Designing a minibinder for an ankyrin repeat protein

The target is an ankyrin repeat domain-containing protein from Enterobacteriaceae.

Target sequence: MINKTVINIDRISIFSVQTEEQYLQNKDLIDINEIEPIYGNNALWGADEDKTSWLIKHGININHTNGDDFNVLFATGNTISKIKILVEHGIDINHVDRDGFNALFHFNHYPELEITKHLLKIGIDTDMYKGPTAEEELFQHMPVRFVNLIKEQIAIDTSKCEKEILSNVLNTKEIKLTKRERL

The starting design is a helical minibinder of 68 residues: MTKEEAIQKIIEIIIRYSAELKELKKSNLPKEQKEDRRDFLIFRLKIAGSQYKHRTGDDSAQKAVKLL

Backbone model:
């Protein structure tokens, strides 16, 4: 998704302002929550780390969703530093668009492996459709390196879940033995 | 979600993105923006066409996407 285009830089707006000082000097003329008409993005789209930080400081809607029902985690060109800022300030990492894709599964072109690793590290949901066949279908259309990272995280999560199931089974066997004794 | 509900959502996705792809071709967006949006829409149509075939056996959408 290309969200780097600044709409009409001839007019001062939150999109054209580059520094916090410029924002403060022109605050009466600027709506920090202005929505651009092409994609429905707010100013977090395409903002660098410094601009992201002061936008949040001054009350931009961090969880704004655009015309595709994306939050800014779905934007291309995000850096790990920007994502850390967003997560620290309460972005919904598990937001899903109209099709049920979160940011992890949305990246379908050439995902940055370091971004993918970071999203997995912070616990983004890897179970998009809640079914094994849906995940297989998604993986058919993704780069192999991206699929391998997701499968590694799924294997980790599955191992934890299998340990939990085994513990529950052992407890269930104790309960069943007690009930049989009553008979 | 039921099988029928999943199929209906897949159909809605196919219809929505097919219509958007058609309107994108008509739009005045710069070439680079058109190509990026087109790649996104085709990716989502490939997934939906594959899911539709898997759940129904009907590969018509999948075949149509391959022609794009």
């Amino acid at each position: 998704m290309i969200n780097k285009t600044v709409i009409n830089i001839d007019r001062i707006s939150i999109f054209s302002v580059q520094t916090e000082e410029q924002y403060l000097q022109n605050k009466d003329l600027i709506d920090i929550n202005e929505i651009e008409p092409i994609y429905g993005n707010n100013a977090l789209w395409g903002a660098d780390e410094d601009k992201t930080s002061w936008l949040i400081k001054h009350g931009i809607n961090i969880n704004h969703t655009n015309g595709d029902d994306f939050n800014v985690l779905f934007a291309t060109g995000n850096t790990i530093s920007k994502i850390k800022i967003l997560v620290e300030h309460g972005i919904d990492i598990n937001h899903v668009d109209r099709d049920g894709f979160n940011a992890l599964f949305h990246f379908n072109h050439y995902p940055e492996l370091e971004i993918t690793k970071h999203l997995l590290k912070i616990g983004i949901d890897t179970d998009m459709y809640k079914g094994p066949t849906a995940e297989e279908e998604l993986f058919q259309h993704m780069p192999v390196r991206f699929v391998n990272l997701i499968k590694e995280q799924i294997a980790i999560d599955t191992s934890k879940c299998e340990k939990e199931i085994l513990s529950n089974v052992l407890n269930t066997k104790e309960i069943k033995l007690t009930k049989r004794e009553r008979l | 979600m039921t099988k029928e509900e999943a199929i209906q959502k897949i159909i809605e996705i196919i219809i929505r993105y097919s219509a958007e792809l058609k309107e994108l071709k008509k739009s005045n967006l710069p070439k680079e923006q058109k190509e990026d949006r087109r790649d996104f829409l085709i990716f989502r149509l490939k997934i939906a066409g594959s899911q539709y075939k898997h759940r129904t056996g009907d590969d018509s959408a999948q075949k149509a996407v391959k022609l794009l």

The site spans loops and helices of the target. The loops carry Ile38, Tyr39, Asp68 and Phe70, the stretches Asp97 to Phe101 and Tyr129 to Ala134, and Tyr110. The helices contribute residues including Phe105, His109, Glu137, Gln140 and His141. All structures and effects on binding described here are computed, not measured. Each round alters the parent, meaning the best design so far.

Round 1. Q: What does His54→Arg, in the binder's second helix, do to the starting design? A: The ranking is essentially unchanged, and the parent stays. Neither version is placed reliably on the target, so there are no trustworthy contacts to compare.

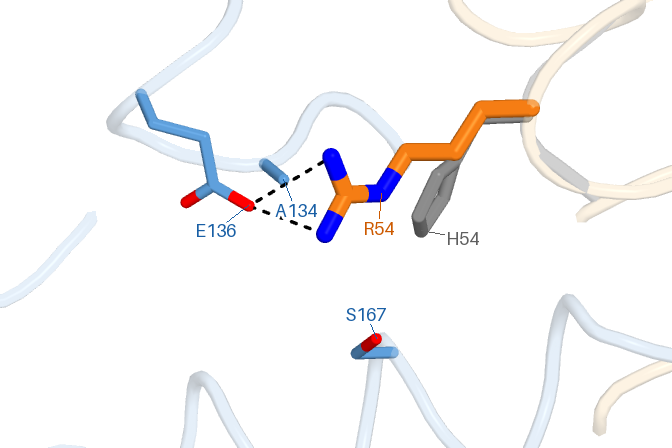
His54→Arg near target Ala134, Glu136 and Ser167, with the old binder overlaid on the new pose, the old side chain gray, the new one orange and target residues blue. Only one of the repeated predictions is pictured each time, with dashes for its possible hydrogen bonds; the discussion ignores those that don't recur across predictions.

Round 2. Q: How do Arg16→Tyr in helix 1 and Ile47→Val in helix 2 fare together? A: The pair ranks lower and is dropped. One substitution removes a charge and the other trims a hydrophobic side chain, but the binding mode remains uncertain and neither can be blamed alone.

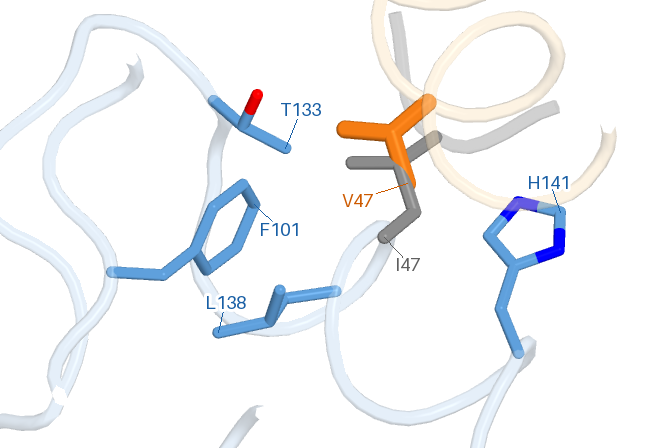
Ile47→Val with target Phe101, Thr133, Leu138 and His141.

Round 3. Q: What follows from Asp36→Val and Arg44→Met, both in helix 2? A: The calculation disfavors them, so the parent is retained. Charged side chains become hydrophobic, yet no dependable interface emerges to explain the result.

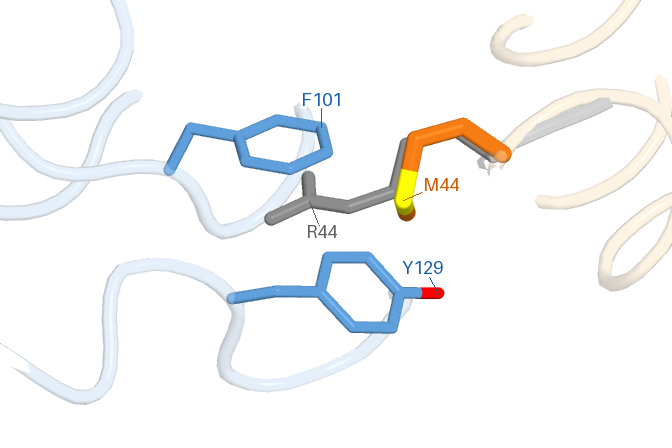
Arg44→Met near target Phe101 and Tyr129, with the old binder overlaid on the new pose.

Round 4. Q: What about reversing a charge in helix 2 with Arg37→Glu? A: This variant scores below the parent and is set aside. Its placement is as uncertain as the parent's, so contacts offer no explanation.

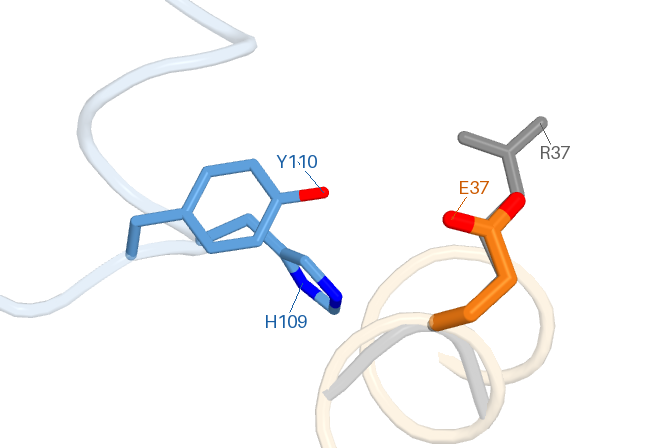
Arg37→Glu near target His109 and Tyr110, with the old binder overlaid on the new pose.

Round 5. Q: How does the design respond to Arg55→Trp in helix 2? A: It ranks higher and becomes the parent. The binder now takes a defined position, in which Trp55 lies against target Pro132 and hydrogen-bonds to its backbone. Aromatic rings pair well with proline, which may give the binder a foothold on this loop.

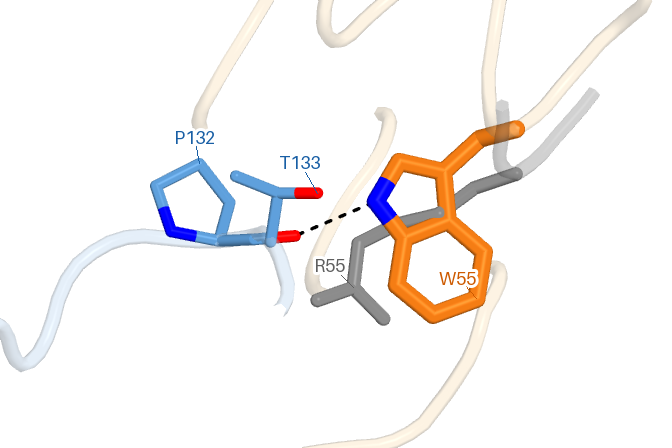
Arg55→Trp with target Pro132 and Thr133.

Round 6. Q: What does Arg16→Tyr in helix 1 do on its own? A: It is expected to reduce affinity, and Arg16 stays. In the parent, Arg16 forms a salt bridge with target Asp99 and rests against target Arg98 despite their shared charge. With tyrosine, the binder's placement becomes uncertain again, suggesting that the salt bridge outweighs the nearby repulsion.

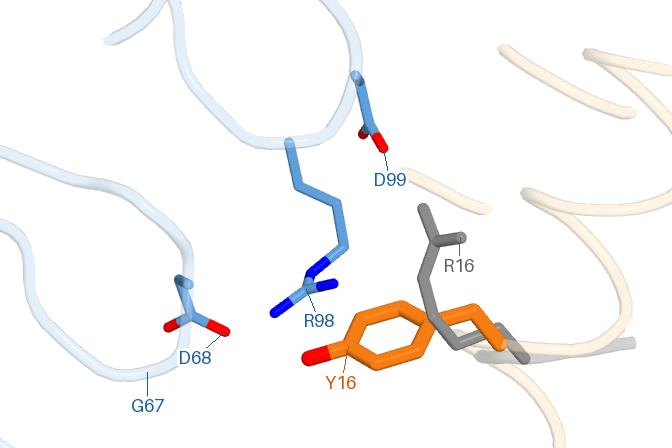
Arg16→Tyr with target Gly67, Asp68, Arg98 and Asp99.

Round 7. Q: What is the effect of Lys9→Phe in helix 1? A: The substitution is favored by the calculation and carried forward. Lys9 only grazes target Pro132, whereas Phe9 sits against both Pro132 and Asp99. The ring's broader packing surface appears to make up for the loss of the hydrogen bond from binder Trp55 to the target backbone.

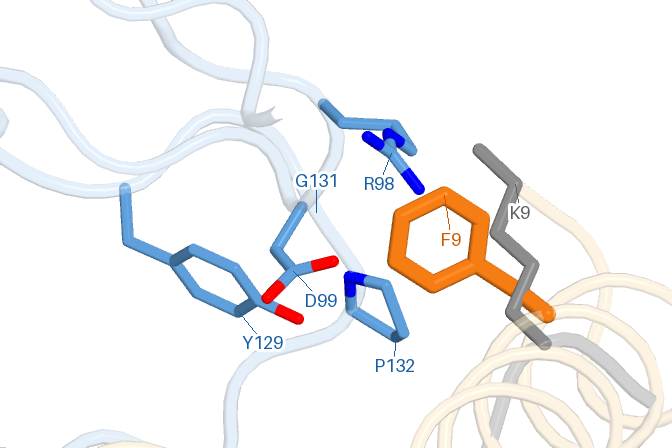
Lys9→Phe with target Arg98, Asp99, Tyr129, Gly131 and Pro132.

Round 8. Q: How does Ser50→Tyr in helix 2 compare with the parent? A: It ranks lower and is discarded. Ser50 hydrogen-bonds to target Glu137 and Gln140, while tyrosine instead leans on target His141. Both side chains have a hydroxyl, but tyrosine probably holds it too far out for those partners.

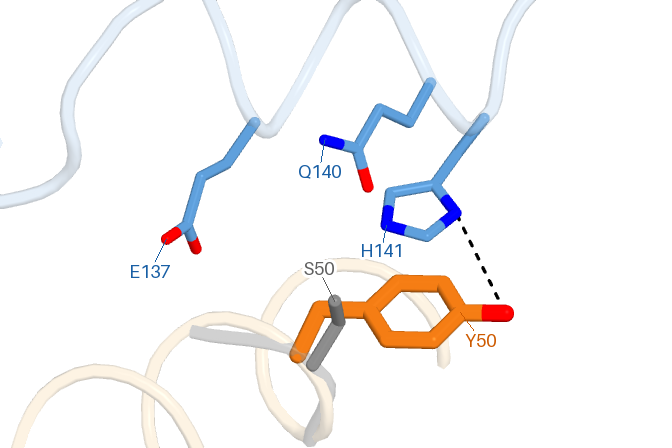
Ser50→Tyr with target Glu137, Gln140 and His141.

Round 9. Q: What happens with Arg16→Lys in helix 1? A: The design scores far below the parent, which is kept. Arginine's contacts with target Arg98 and Asp99 give way to a complex with no reliable arrangement. Positive charge alone seems insufficient, and arginine's reach and flat, hydrogen-bonding guanidinium group probably matter.

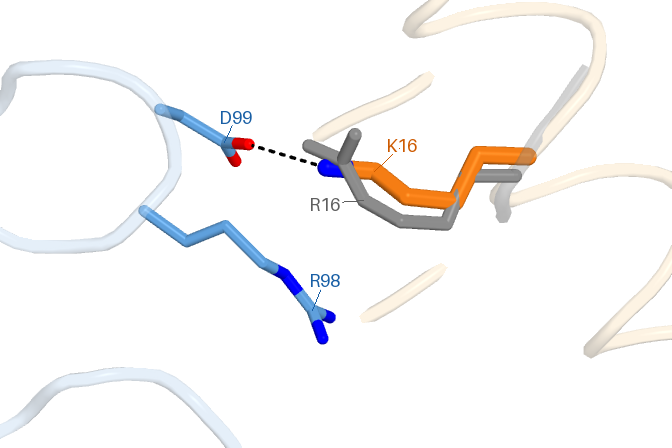
Arg16→Lys with target Arg98 and Asp99.

Round 10. Q: Where does Phe43→Val in helix 2 leave the design? A: It is disfavored, and Phe43 remains. Phenylalanine touches target Phe105 and His109, but valine reaches only His109. The binder also shifts, bringing its Arg37 near the like-charged target Arg98 and taking its Ile13 off target Asp99. The larger ring may help hold the whole binder in register.

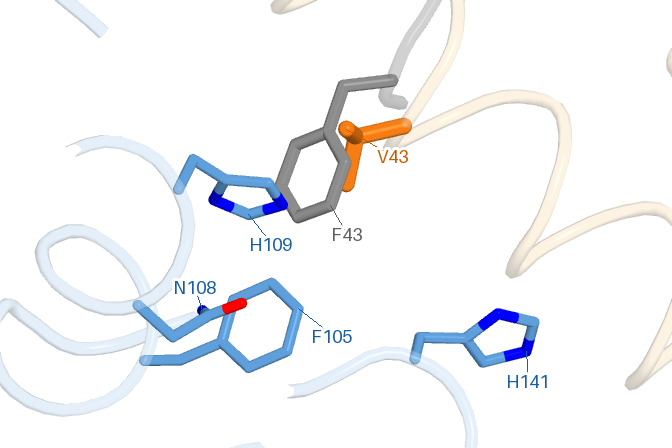
Phe43→Val with target Phe105, Asn108, His109 and His141.

Round 11. Q: What comes of combining Tyr17→Arg in helix 1 with Gln33→Met in helix 2? A: The combination is expected to enhance affinity, and both enter the parent. Tyr17 touches and hydrogen-bonds to target Asp99, whereas Arg17 forms salt bridges with Asp68 and Asp99. Gln33 merely brushes target Val6, Ile38 and Tyr39, while Met33 settles against Tyr39. Binder Ser50 loses its hydrogen bond to target Gln140. Charge pairing, hydrophobic packing or both could account for the gain.

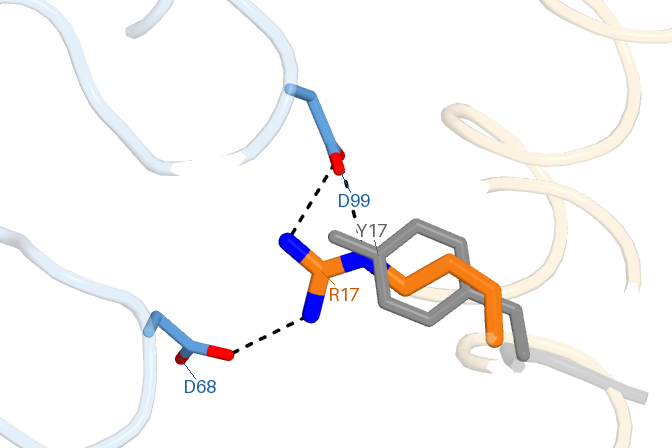
Tyr17→Arg with target Asp68 and Asp99.

Round 12. Q: How do Ile47→Val and Trp55→Leu, both in helix 2, affect the ranking? A: The variant scores above the parent and replaces it. Position 47 keeps target Phe101 and His141 and exchanges Phe105 for Leu138, while position 55 still meets target Pro132. Binder Phe43 gains contact with target Phe101, and binder Lys46 touches target His141 and bonds to it through its own backbone. Binder Met1, Phe9 and Ile10 come away from Pro132. The smaller side chains may let the helix reseat, though their separate effects are unknown.

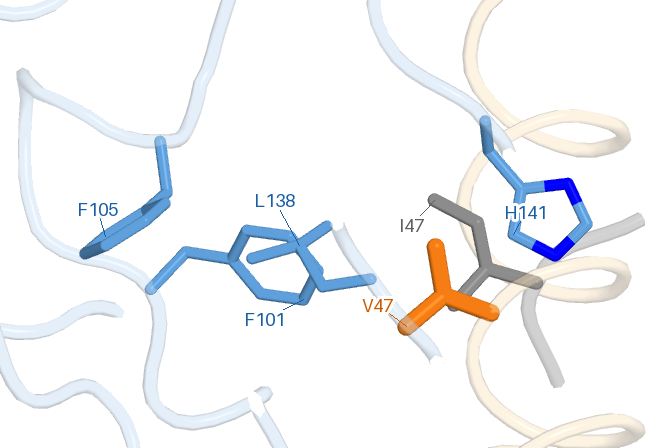
Ile47→Val with target Phe101, Phe105, Leu138 and His141.

Round 13. Q: With Arg17 now beside it in helix 1, how does Arg16→Tyr fare? A: It ranks far lower and is rejected. Tyrosine still contacts and hydrogen-bonds to target Arg98, but lacks arginine's salt bridge to Asp99. Contacts along helix 2 also rearrange, and binder Lys46 loses its backbone bond to target His141. Arg17 apparently cannot stand in for Arg16.

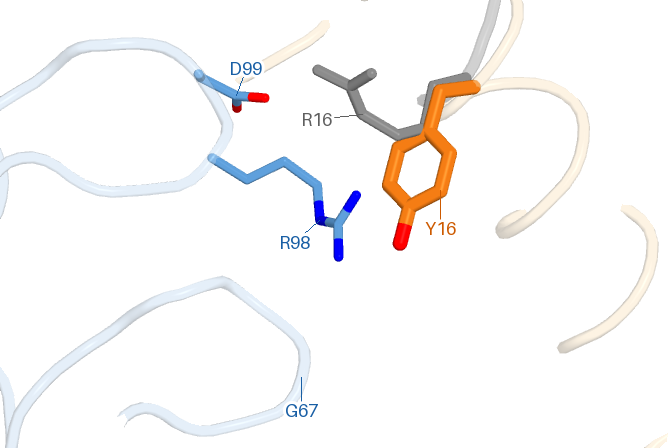
Arg16→Tyr with target Gly67, Arg98 and Asp99.

Round 14. Q: What does the calculation make of Ala6→Glu in helix 1? A: It favors the substitution, which joins the parent. Alanine has no lasting target contact. Glutamate hydrogen-bonds to target Tyr129 and to the side chain and backbone of Thr133, and lies along these residues, Gly131 and Pro132. Binder Met1 and Phe9 gain contacts on that loop, although Phe40, Phe43 and Lys46 lose some elsewhere. A longer side chain that accepts hydrogen bonds plausibly reaches donors that alanine leaves unused.

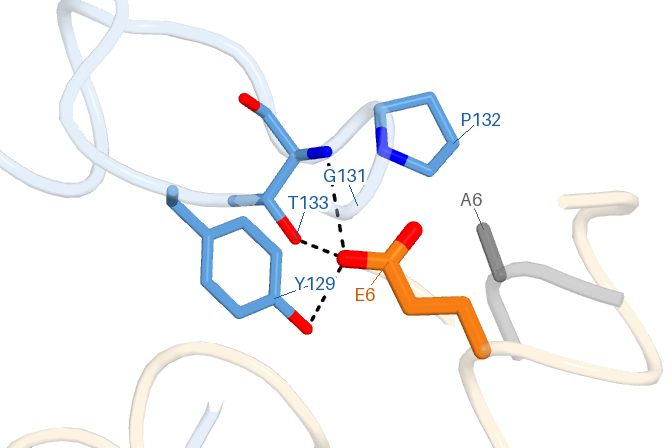
Ala6→Glu with target Tyr129, Gly131, Pro132 and Thr133.

Round 15. Q: What results from His54→Phe in helix 2 plus Lys63→Glu in helix 3? A: The pair is expected to reduce affinity greatly, and neither is kept. His54 rests on target Glu137, and Phe54 adds contact with Thr133. Position 63 has no persistent target partner in either form. Meanwhile, binder Glu6 loses its hydrogen bond and packing with target Tyr129, and binder Met1 leaves target Lys130. Phenylalanine may disturb the fit at this loop, but an indirect effect of the charge reversal cannot be excluded.

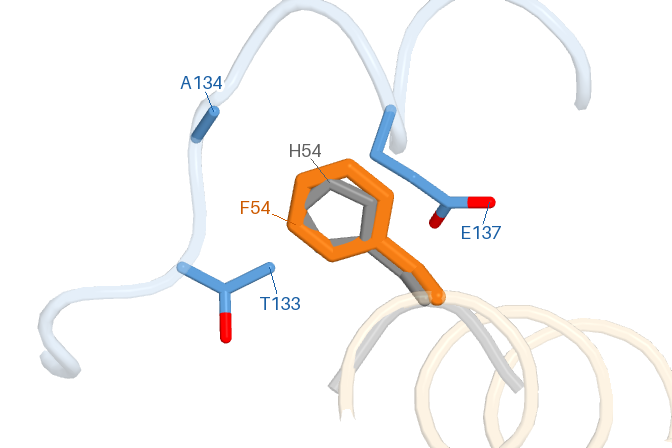
His54→Phe with target Thr133, Ala134 and Glu137.

Round 16. Q: How do Met33→Leu and Leu55→Met in helix 2 compare with the parent? A: Together they score below it, and the parent stands. Leu33 meets target Ile2 in place of Tyr39, and Met55 lacks even the faint contact Leu55 has with target Thr133. Losing the Tyr39 packing is a plausible cause, although the substitutions are not tested separately.

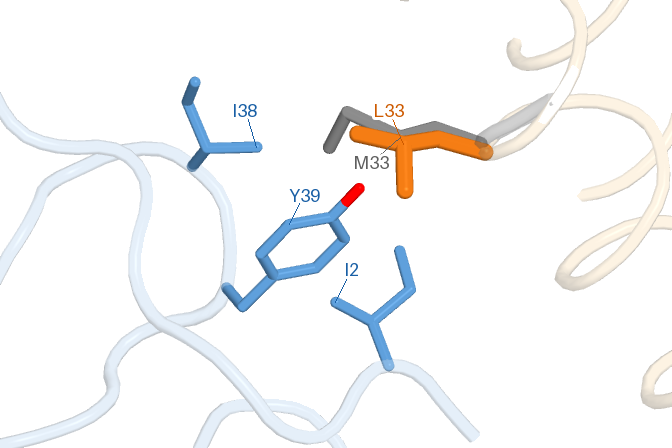
Met33→Leu with target Ile2, Ile38 and Tyr39.

The best design is the one from round 14, which ranks far above the start and has a confidently predicted interface. Relative to the start, it carries Ala6→Glu, Lys9→Phe, Tyr17→Arg, Gln33→Met, Ile47→Val and Arg55→Leu.

Final sequence: MTKEEEIQFIIEIIIRRSAELKELKKSNLPKEMKEDRRDFLIFRLKVAGSQYKHLTGDDSAQKAVKLL

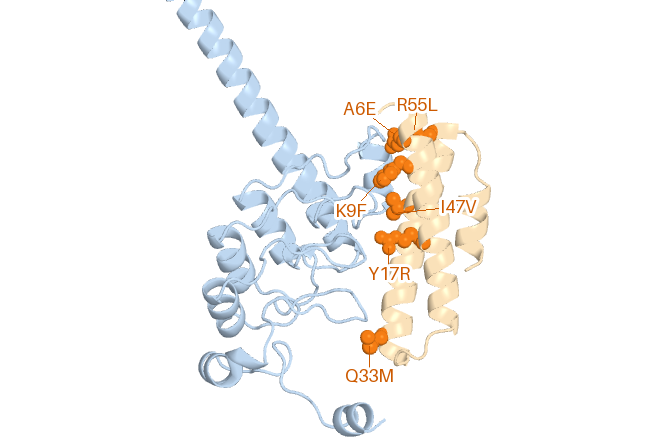
The whole final complex, with the target pale blue, the binder pale orange and side chains that differ from the start shown as orange spheres.

The predictions favor a binder that meets the target's acidic loops with arginines. Binder Arg16, paired with target Asp99, has the clearest support. In the final model, binder Arg17 also pairs with target Asp68 and Asp99, Arg37 with Asp68, and Arg44 with Asp97 and Asp99. Toward the target loop from Tyr129 to Thr133, the favored binder residues are a hydrogen-bonding glutamate at position 6 and a phenylalanine at 9.

Along helix 2, the modelled interface sets hydrophobic side chains against the target's rings: binder Met33 on Tyr39, Phe40 on Phe70 and Tyr110, Phe43 on Phe105, His109 and His141, and Val47 on Phe101, Phe105 and His141. A small polar serine at binder position 50 suits target Glu137, Gln140 and His141. The calculations argue against tyrosine or lysine at 16, shrinking 43 to valine and enlarging 50 to tyrosine. They also disfavor Phe54 with Glu63, and Leu33 with Met55, though that evidence applies only to the pairs, as does the support for Arg17 with Met33 and Val47 with Leu55.